Scientist: The target is a cyclase family protein from Corynebacterium, possibly a single domain of it.

Target sequence: MDPPVHFVQETRTLDNIGVEQMILPLVVLDFTTEVARDNDFSPSIADVEAWEERNGSIPDGAFVAFRSDWSKRWPDAEAMANADEEGVTHYPGWNVEVVEWLIDNRGIVAIGHETTDTDPGIVAHGGSLPTELYLLGRDRWQIELLAGLDQVPETGALVVASWPKPKDGTGFPARVFAVLPA

Starting binder: GKEEALKEAERLKKYFEEEAKKDGVELEVIIVENKDGSVDLIIRVIRLPEGVDDEDFDLLKYVRKLYKKYQNQ

In silico complex, binder last:
């Protein structure tokens, strides 16, 4: 799955991200139970608030990771897509309402997920990525295809997002993606 | 590439752990290789120096300070 086209007014690239955006407080929203019960699960604001009641408030400037355990299906592309008999993909994802709330009410910098798309598979199957477009339009970034969320605490840790420095200046594919004009 | 990212991650892990130890801070640094081939570090405090309360220790500020020092070496 290709990363989406960047739609923000000002150009942001991987090489424009400052250290304050590369080293962030990490929170991990563990929704593995919900995802196991409903592969189309997308957290509501109420789901996040319930998480906060158990774990404390999401800090300003956080990287917020959605733990689904979907990464355990990798590298099986068919299992990752989880398509039904009609070819509709079923995997968890974010939604605009919760991402907007996180940005406006918690001041988050970035999100992450273990799946191939920001949006749930059922939405992405329809050919749109509204949550990914919204996130990028708010000048925030994301990490897709996260792994290892079952090995980290839900709160209290930091993430350091390491960007390789290839000689042509491009970053890893699958992250926040912008096509710079030459 | 992926191999360069892993090598840098190992260097950073060693740097963070060793520098923190000089300050009496034990950090756990976990290298996470994501499915897209990117590499991240996850950092948490295992132990603070005697007499330092968890609420008084700003891990984010501390680690960002160490990282800026690393970049200047």

The structures and binding effects we discuss are computed predictions, not experimental measurements.

The first trial is D40F. Is predicted binding stronger or weaker?

Colleague: Stronger. Asp40, on the binder's second strand, touches the target's Ala161 and forms a salt bridge with its Arg175. Phenylalanine gives up the bridge but reaches the target's Phe63, Ile143, Leu146 and Val159 as well as Ala161. Covering that hydrophobic patch is probably worth more than the charge pair. D40F enters the working design.

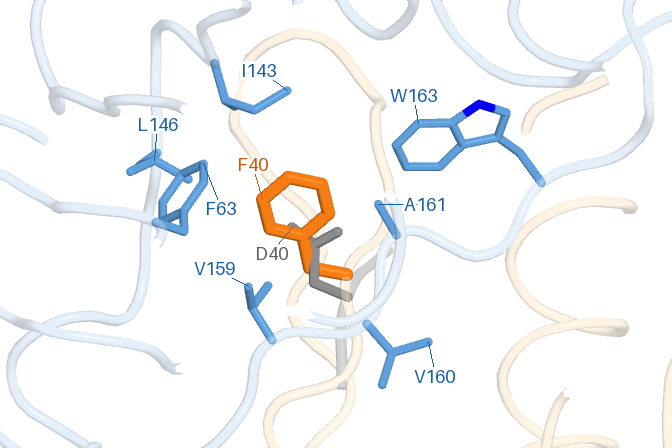
D40F beside the target's Phe63, Ile143, Leu146, Val159 and Ala161, with the old side chain gray, the new one orange and target residues blue. Here and below, any dashes link polar atoms that lie close in one sampled model; the text counts only contacts that most of the models share.

Scientist: Is binding predicted to be better after L60I, or not?

Colleague: No, it's worse. Leu60, on the binder's second helix, lies against the target's Ile23, Leu24, Pro25 and Leu158. Isoleucine keeps only the last two. It branches closer to the backbone, so shape seems to matter here as well as hydrophobicity. Leu60 stays.

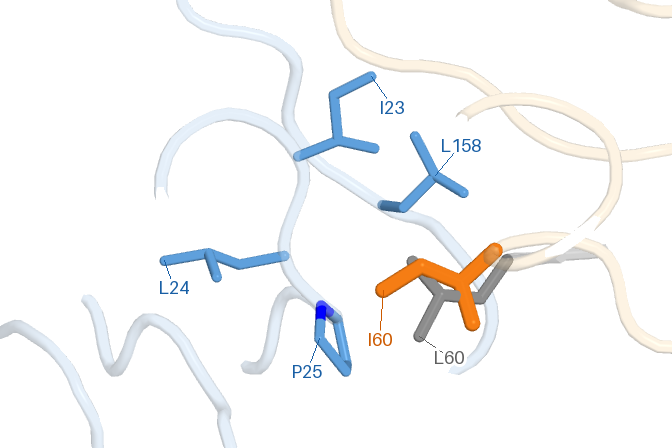
L60I with the target's Ile23, Leu24, Pro25 and Leu158.

Scientist: Does L41I/L60I make the binder stick better in the model?

Colleague: No, predicted binding is far worse. The binder's Leu41 normally pairs backbone to backbone with the target's Val160 and rests against it. This variant can't be placed reliably, so there are no new contacts to compare. L60I alone costs less, which suggests L41I adds damage. Neither is kept.

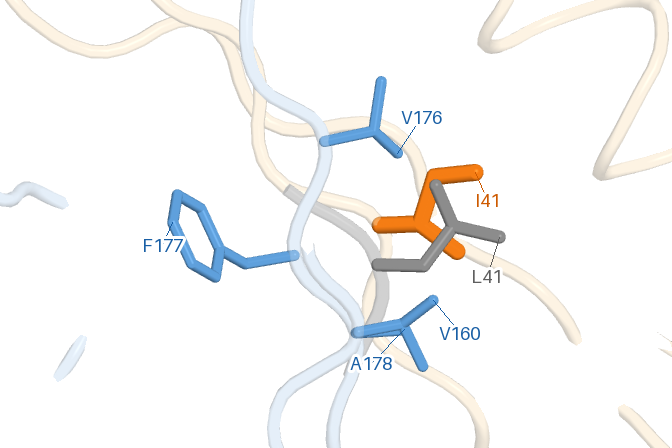
L41I near the target's Val160, Val176, Phe177 and Ala178.

Scientist: Which way does the prediction go for N34F/L41K, stronger or weaker?

Colleague: Much weaker, again with no trustworthy placement. Asn34, on the binder's first strand, normally touches the target's Leu146 and hydrogen-bonds to its Ala147 backbone. Phenylalanine's side chain can't make that bond, and lysine brings a charge where Leu41 meets the target's nonpolar Val160. Either could be responsible, and both are dropped.

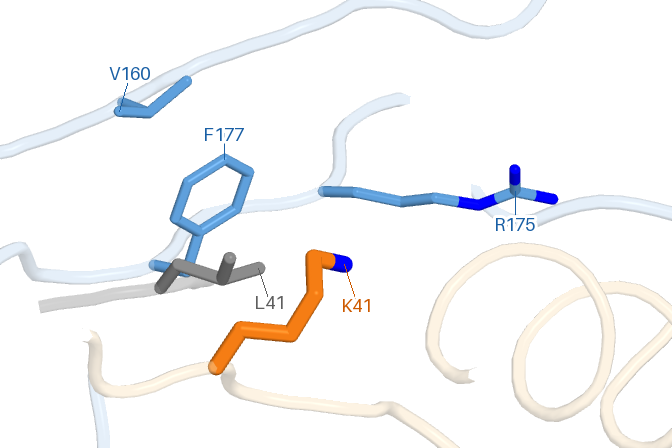
L41K near the target's Val160, Arg175 and Phe177.

Scientist: Is computed binding any better with K35L?

Colleague: Yes, far better. Lys35, in a binder loop, touches the target's Trp74 and Ala147 and shares a backbone hydrogen bond with its Leu145. Leucine keeps all that and adds packing against the target's Ser71 and Leu145. The binder also shifts, bringing its Glu8, Ala9 and Leu12 onto the target's Trp163, while its Asp36 eases off Leu145. Both the nonpolar fit and the new placement may contribute. K35L joins the working design.

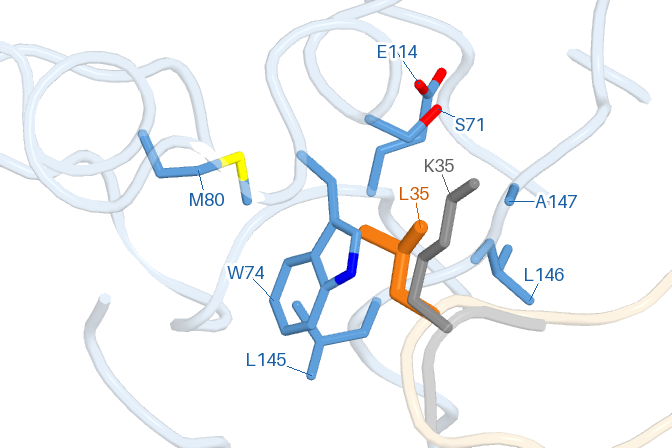
K35L among the target's Ser71, Trp74, Leu145 and Ala147.

Scientist: Does I43V improve the predicted hold on the target?

Colleague: No, it stays roughly where it was. On the binder's second strand, valine keeps Ile43's backbone hydrogen bond to the target's Leu158 but loses its contact with the target's Val160. That contact apparently matters little. The working design is unchanged.

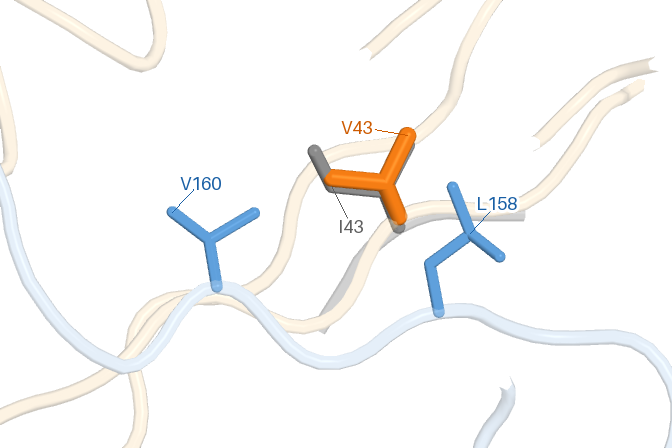
I43V beside the target's Leu158 and Val160.

Scientist: Stronger or weaker predicted binding for N34M?

Colleague: Far weaker. Methionine still touches the target's Leu146 and adds Ile143, but the hydrogen bond to its Ala147 backbone disappears. The binder shifts, and its Glu8, Ala9 and Leu12 leave the target's Trp163. I infer that asparagine's small polar side chain helps hold the binder in position. Asn34 stays.

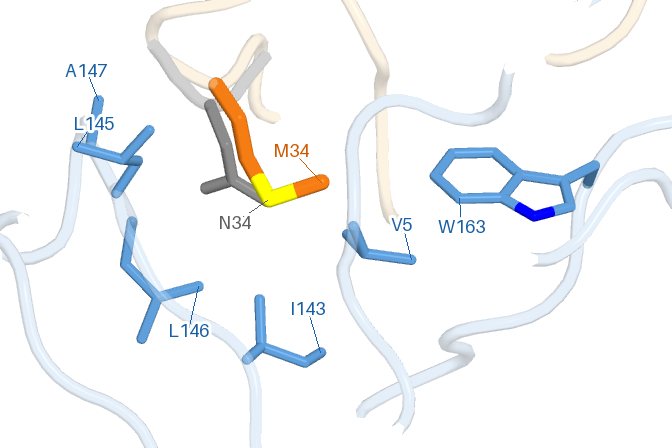
N34M with the target's Ile143, Leu146, Ala147 and Trp163.

Scientist: Is binding expected to be better after L59W?

Colleague: No, worse. Leu59, on the binder's second helix, rests on the target's Leu158. Tryptophan reaches the target's Ala157 too, but the binder's neighboring Leu60 loses touch with the target's Leu24. The bulky ring may disturb the helix's seating, and it isn't kept.

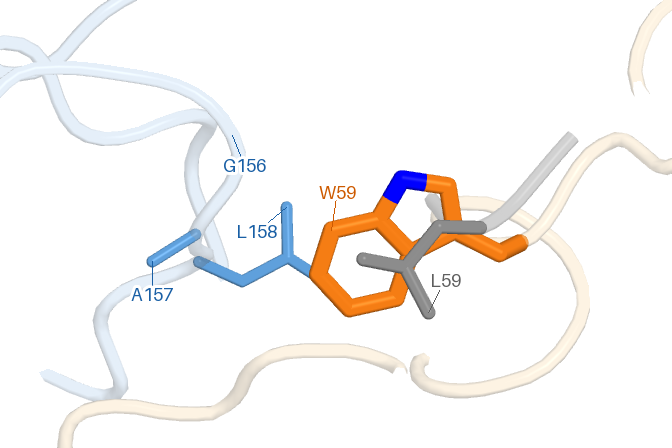
L59W next to the target's Gly156, Ala157 and Leu158.

Scientist: Would N34F/L59M make it stick better, by the predictions?

Colleague: No, it's predicted to bind much worse. The binder's Phe34 touches the target's Ile143 and Leu146, without the Ala147 hydrogen bond. Its Met59 adds the target's Ala157 to Leu158, and its Val32 meets the target's Gly148, but the contacts with the target's Trp163 go. The resemblance to N34M points toward position 34, though this pair can't separate the swaps. Both are dropped.

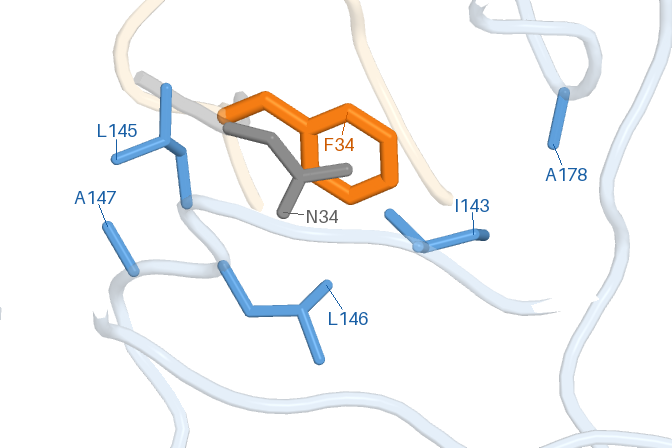
N34F beside the target's Ile143, Leu145, Leu146 and Ala147.

Scientist: Which word fits computed binding for D36N/I43V, stronger or weaker?

Colleague: Stronger. Asp36, in the binder's loop, only grazes the target's Leu145. Asparagine settles against it and hydrogen-bonds to the target's Glu144 backbone, plausibly because its amide can donate a hydrogen where aspartate can't. Val43 behaves as before. Since I43V alone makes little difference, D36N probably supplies the gain. Both enter the working design.

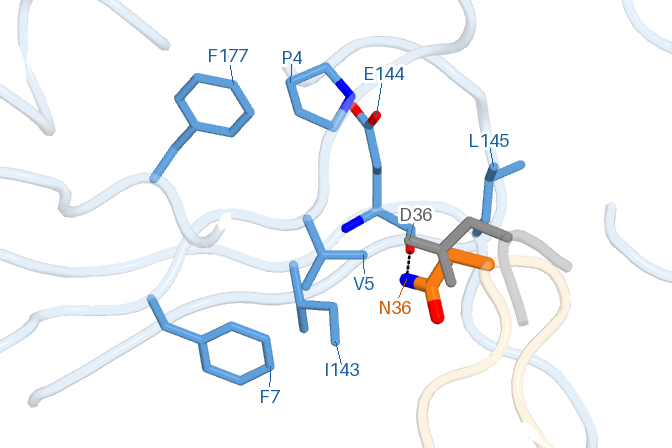
D36N with the target's Ile143, Glu144 and Leu145.

Scientist: Is predicted binding better after N72R, or not?

Colleague: Not better; about the same. Position 72 is near the end of the binder's second helix, and neither side chain makes lasting contact with the target. Asn72 stays.

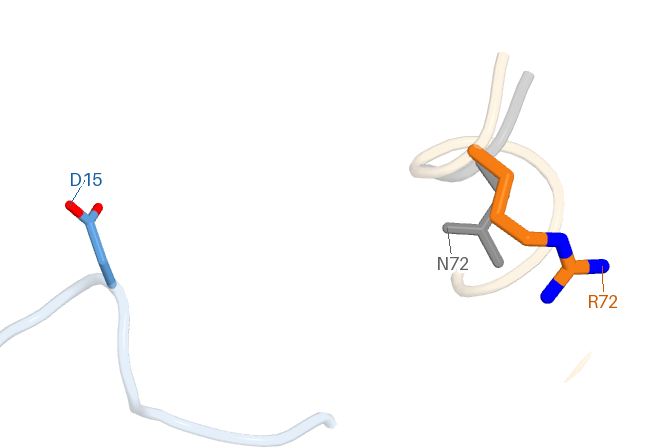
N72R and the target's Asp15.

Scientist: Does I30L help it stick in the model?

Colleague: No, predicted binding hardly moves. On the binder's first strand, isoleucine and leucine both just brush the target's Gln151, so there seems little to gain or lose. Ile30 stays.

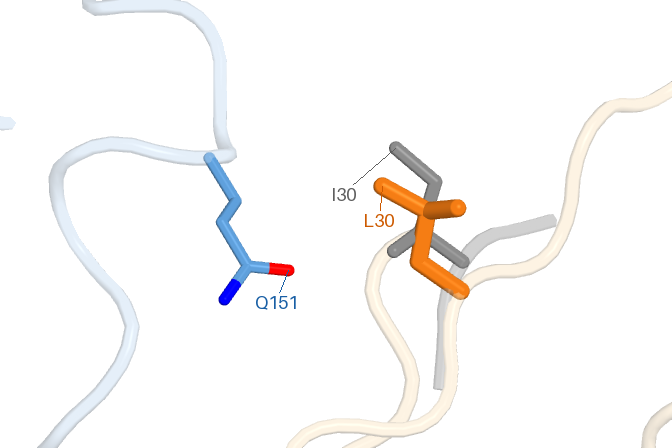
I30L near the target's Gln151.

Scientist: Is the prediction for L59D/R64K stronger or weaker?

Colleague: Weaker. The binder's Asp59 still touches the target's Leu158, but puts a charge against a hydrocarbon. Arg64, on the same helix, lies along the target's Val19, Glu20 and Ile23 and hydrogen-bonds to the Ile23 backbone. Lysine loses Val19, moves the bond to the Glu20 backbone and forms a salt bridge with Glu20.

Elsewhere, the binder's Arg44 picks up the target's Pro153, but its Asn36 loses the target's Glu144 and Leu145, and its Phe40 loses the target's Phe63. The cost can't be assigned to one swap, and neither is kept.

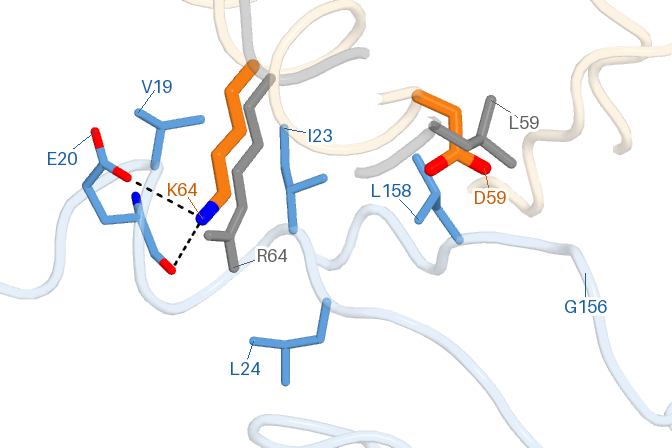
L59D/R64K with the target's Val19, Glu20, Ile23 and Leu158.

Scientist: And is modelled binding better with L59A?

Colleague: No, it's worse. Alanine scarcely reaches the target's Leu158, and the binder's Asn36 and Phe40 lose the same contacts as in the previous trial. Since tryptophan also does worse here, leucine's intermediate size may be what seats the helix. Leu59 stays.

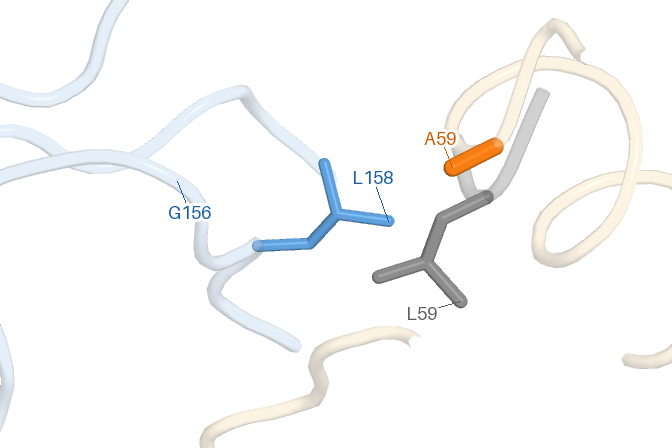
L59A beside the target's Gly156 and Leu158.

Scientist: Does R44V/R64K improve predicted binding?

Colleague: No, it makes it worse. On the binder's second strand, replacing Arg44 with valine trades the target's Ala157 for Pro153. The binder's Lys64 touches only the target's Ile23, without arginine's hydrogen bond. Its Tyr67 gains packing and a hydrogen bond with the target's Gln21, while its Lys68 leaves the target's Val19. Arginine's broader contact at 64 may be missed, but R64K is never tested alone. Both arginines stay.

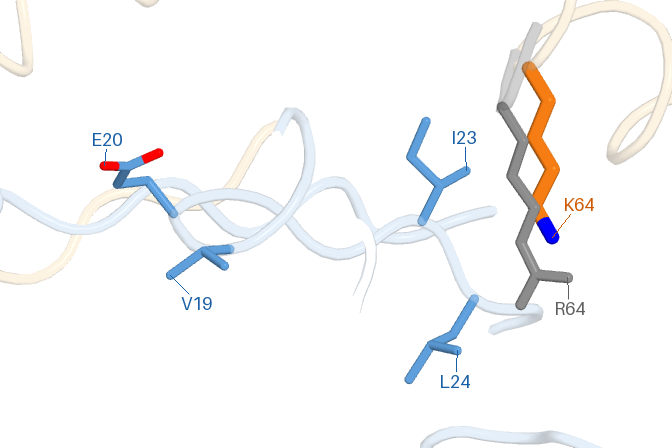
R64K with the target's Val19, Glu20, Ile23 and Leu24.

Scientist: Stronger or weaker for V63I, as computed?

Colleague: Neither; about equal. On the binder's second helix, both side chains touch the target's Ile23 and Leu158, and the extra carbon finds no new partner. Val63 stays.

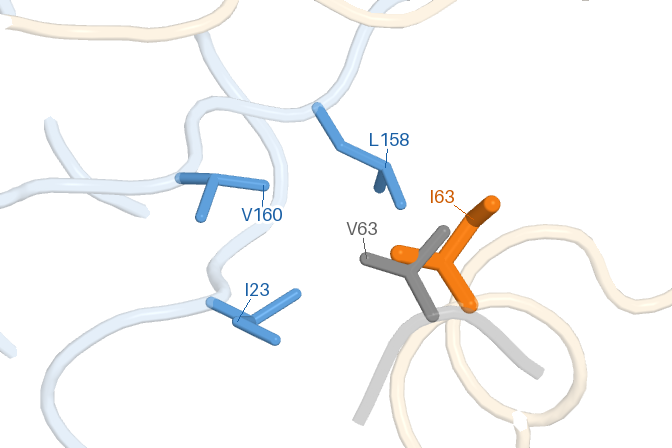
V63I near the target's Ile23, Leu158 and Val160.

Scientist: Which design comes out best overall?

Colleague: The one carrying K35L/D36N/D40F/I43V. It is predicted to bind far better than the start, and its interface is modelled with confidence.

Final binder: GKEEALKEAERLKKYFEEEAKKDGVELEVIIVENLNGSVFLIVRVIRLPEGVDDEDFDLLKYVRKLYKKYQNQ

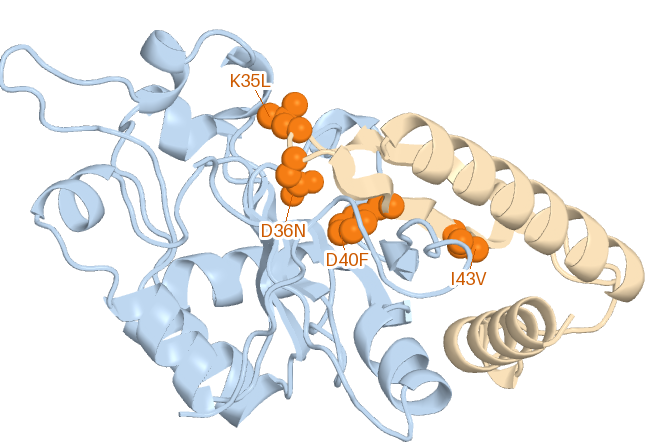
The whole final complex, with the target pale blue, the binder pale orange and side chains that differ from the start as orange spheres.

Scientist: So what does this target want from a binder?

Colleague: The predictions favor a strand paired with the target's Leu158 and Val160 through binder positions 43 and 41. They favor phenylalanine at 40 for the target's hydrophobic patch around Phe63 and Ile143, and leucine at 35 beside its Trp74. Asparagines at 34 and 36 supply hydrogen bonds to the target's backbone.

On the binder's helix, they favor leucines at 59 and 60 against the target's Leu158. Leu41, Arg44 and Arg64 look worth keeping, though they are only changed in pairs of swaps. Binder positions 30, 43, 63 and 72 tolerate the swaps tried.

The predictions argue against large hydrophobic side chains at 34, much larger or smaller ones at 59, and isoleucine at 60. Added hydrophobicity seems to help where it fits without costing an anchoring hydrogen bond.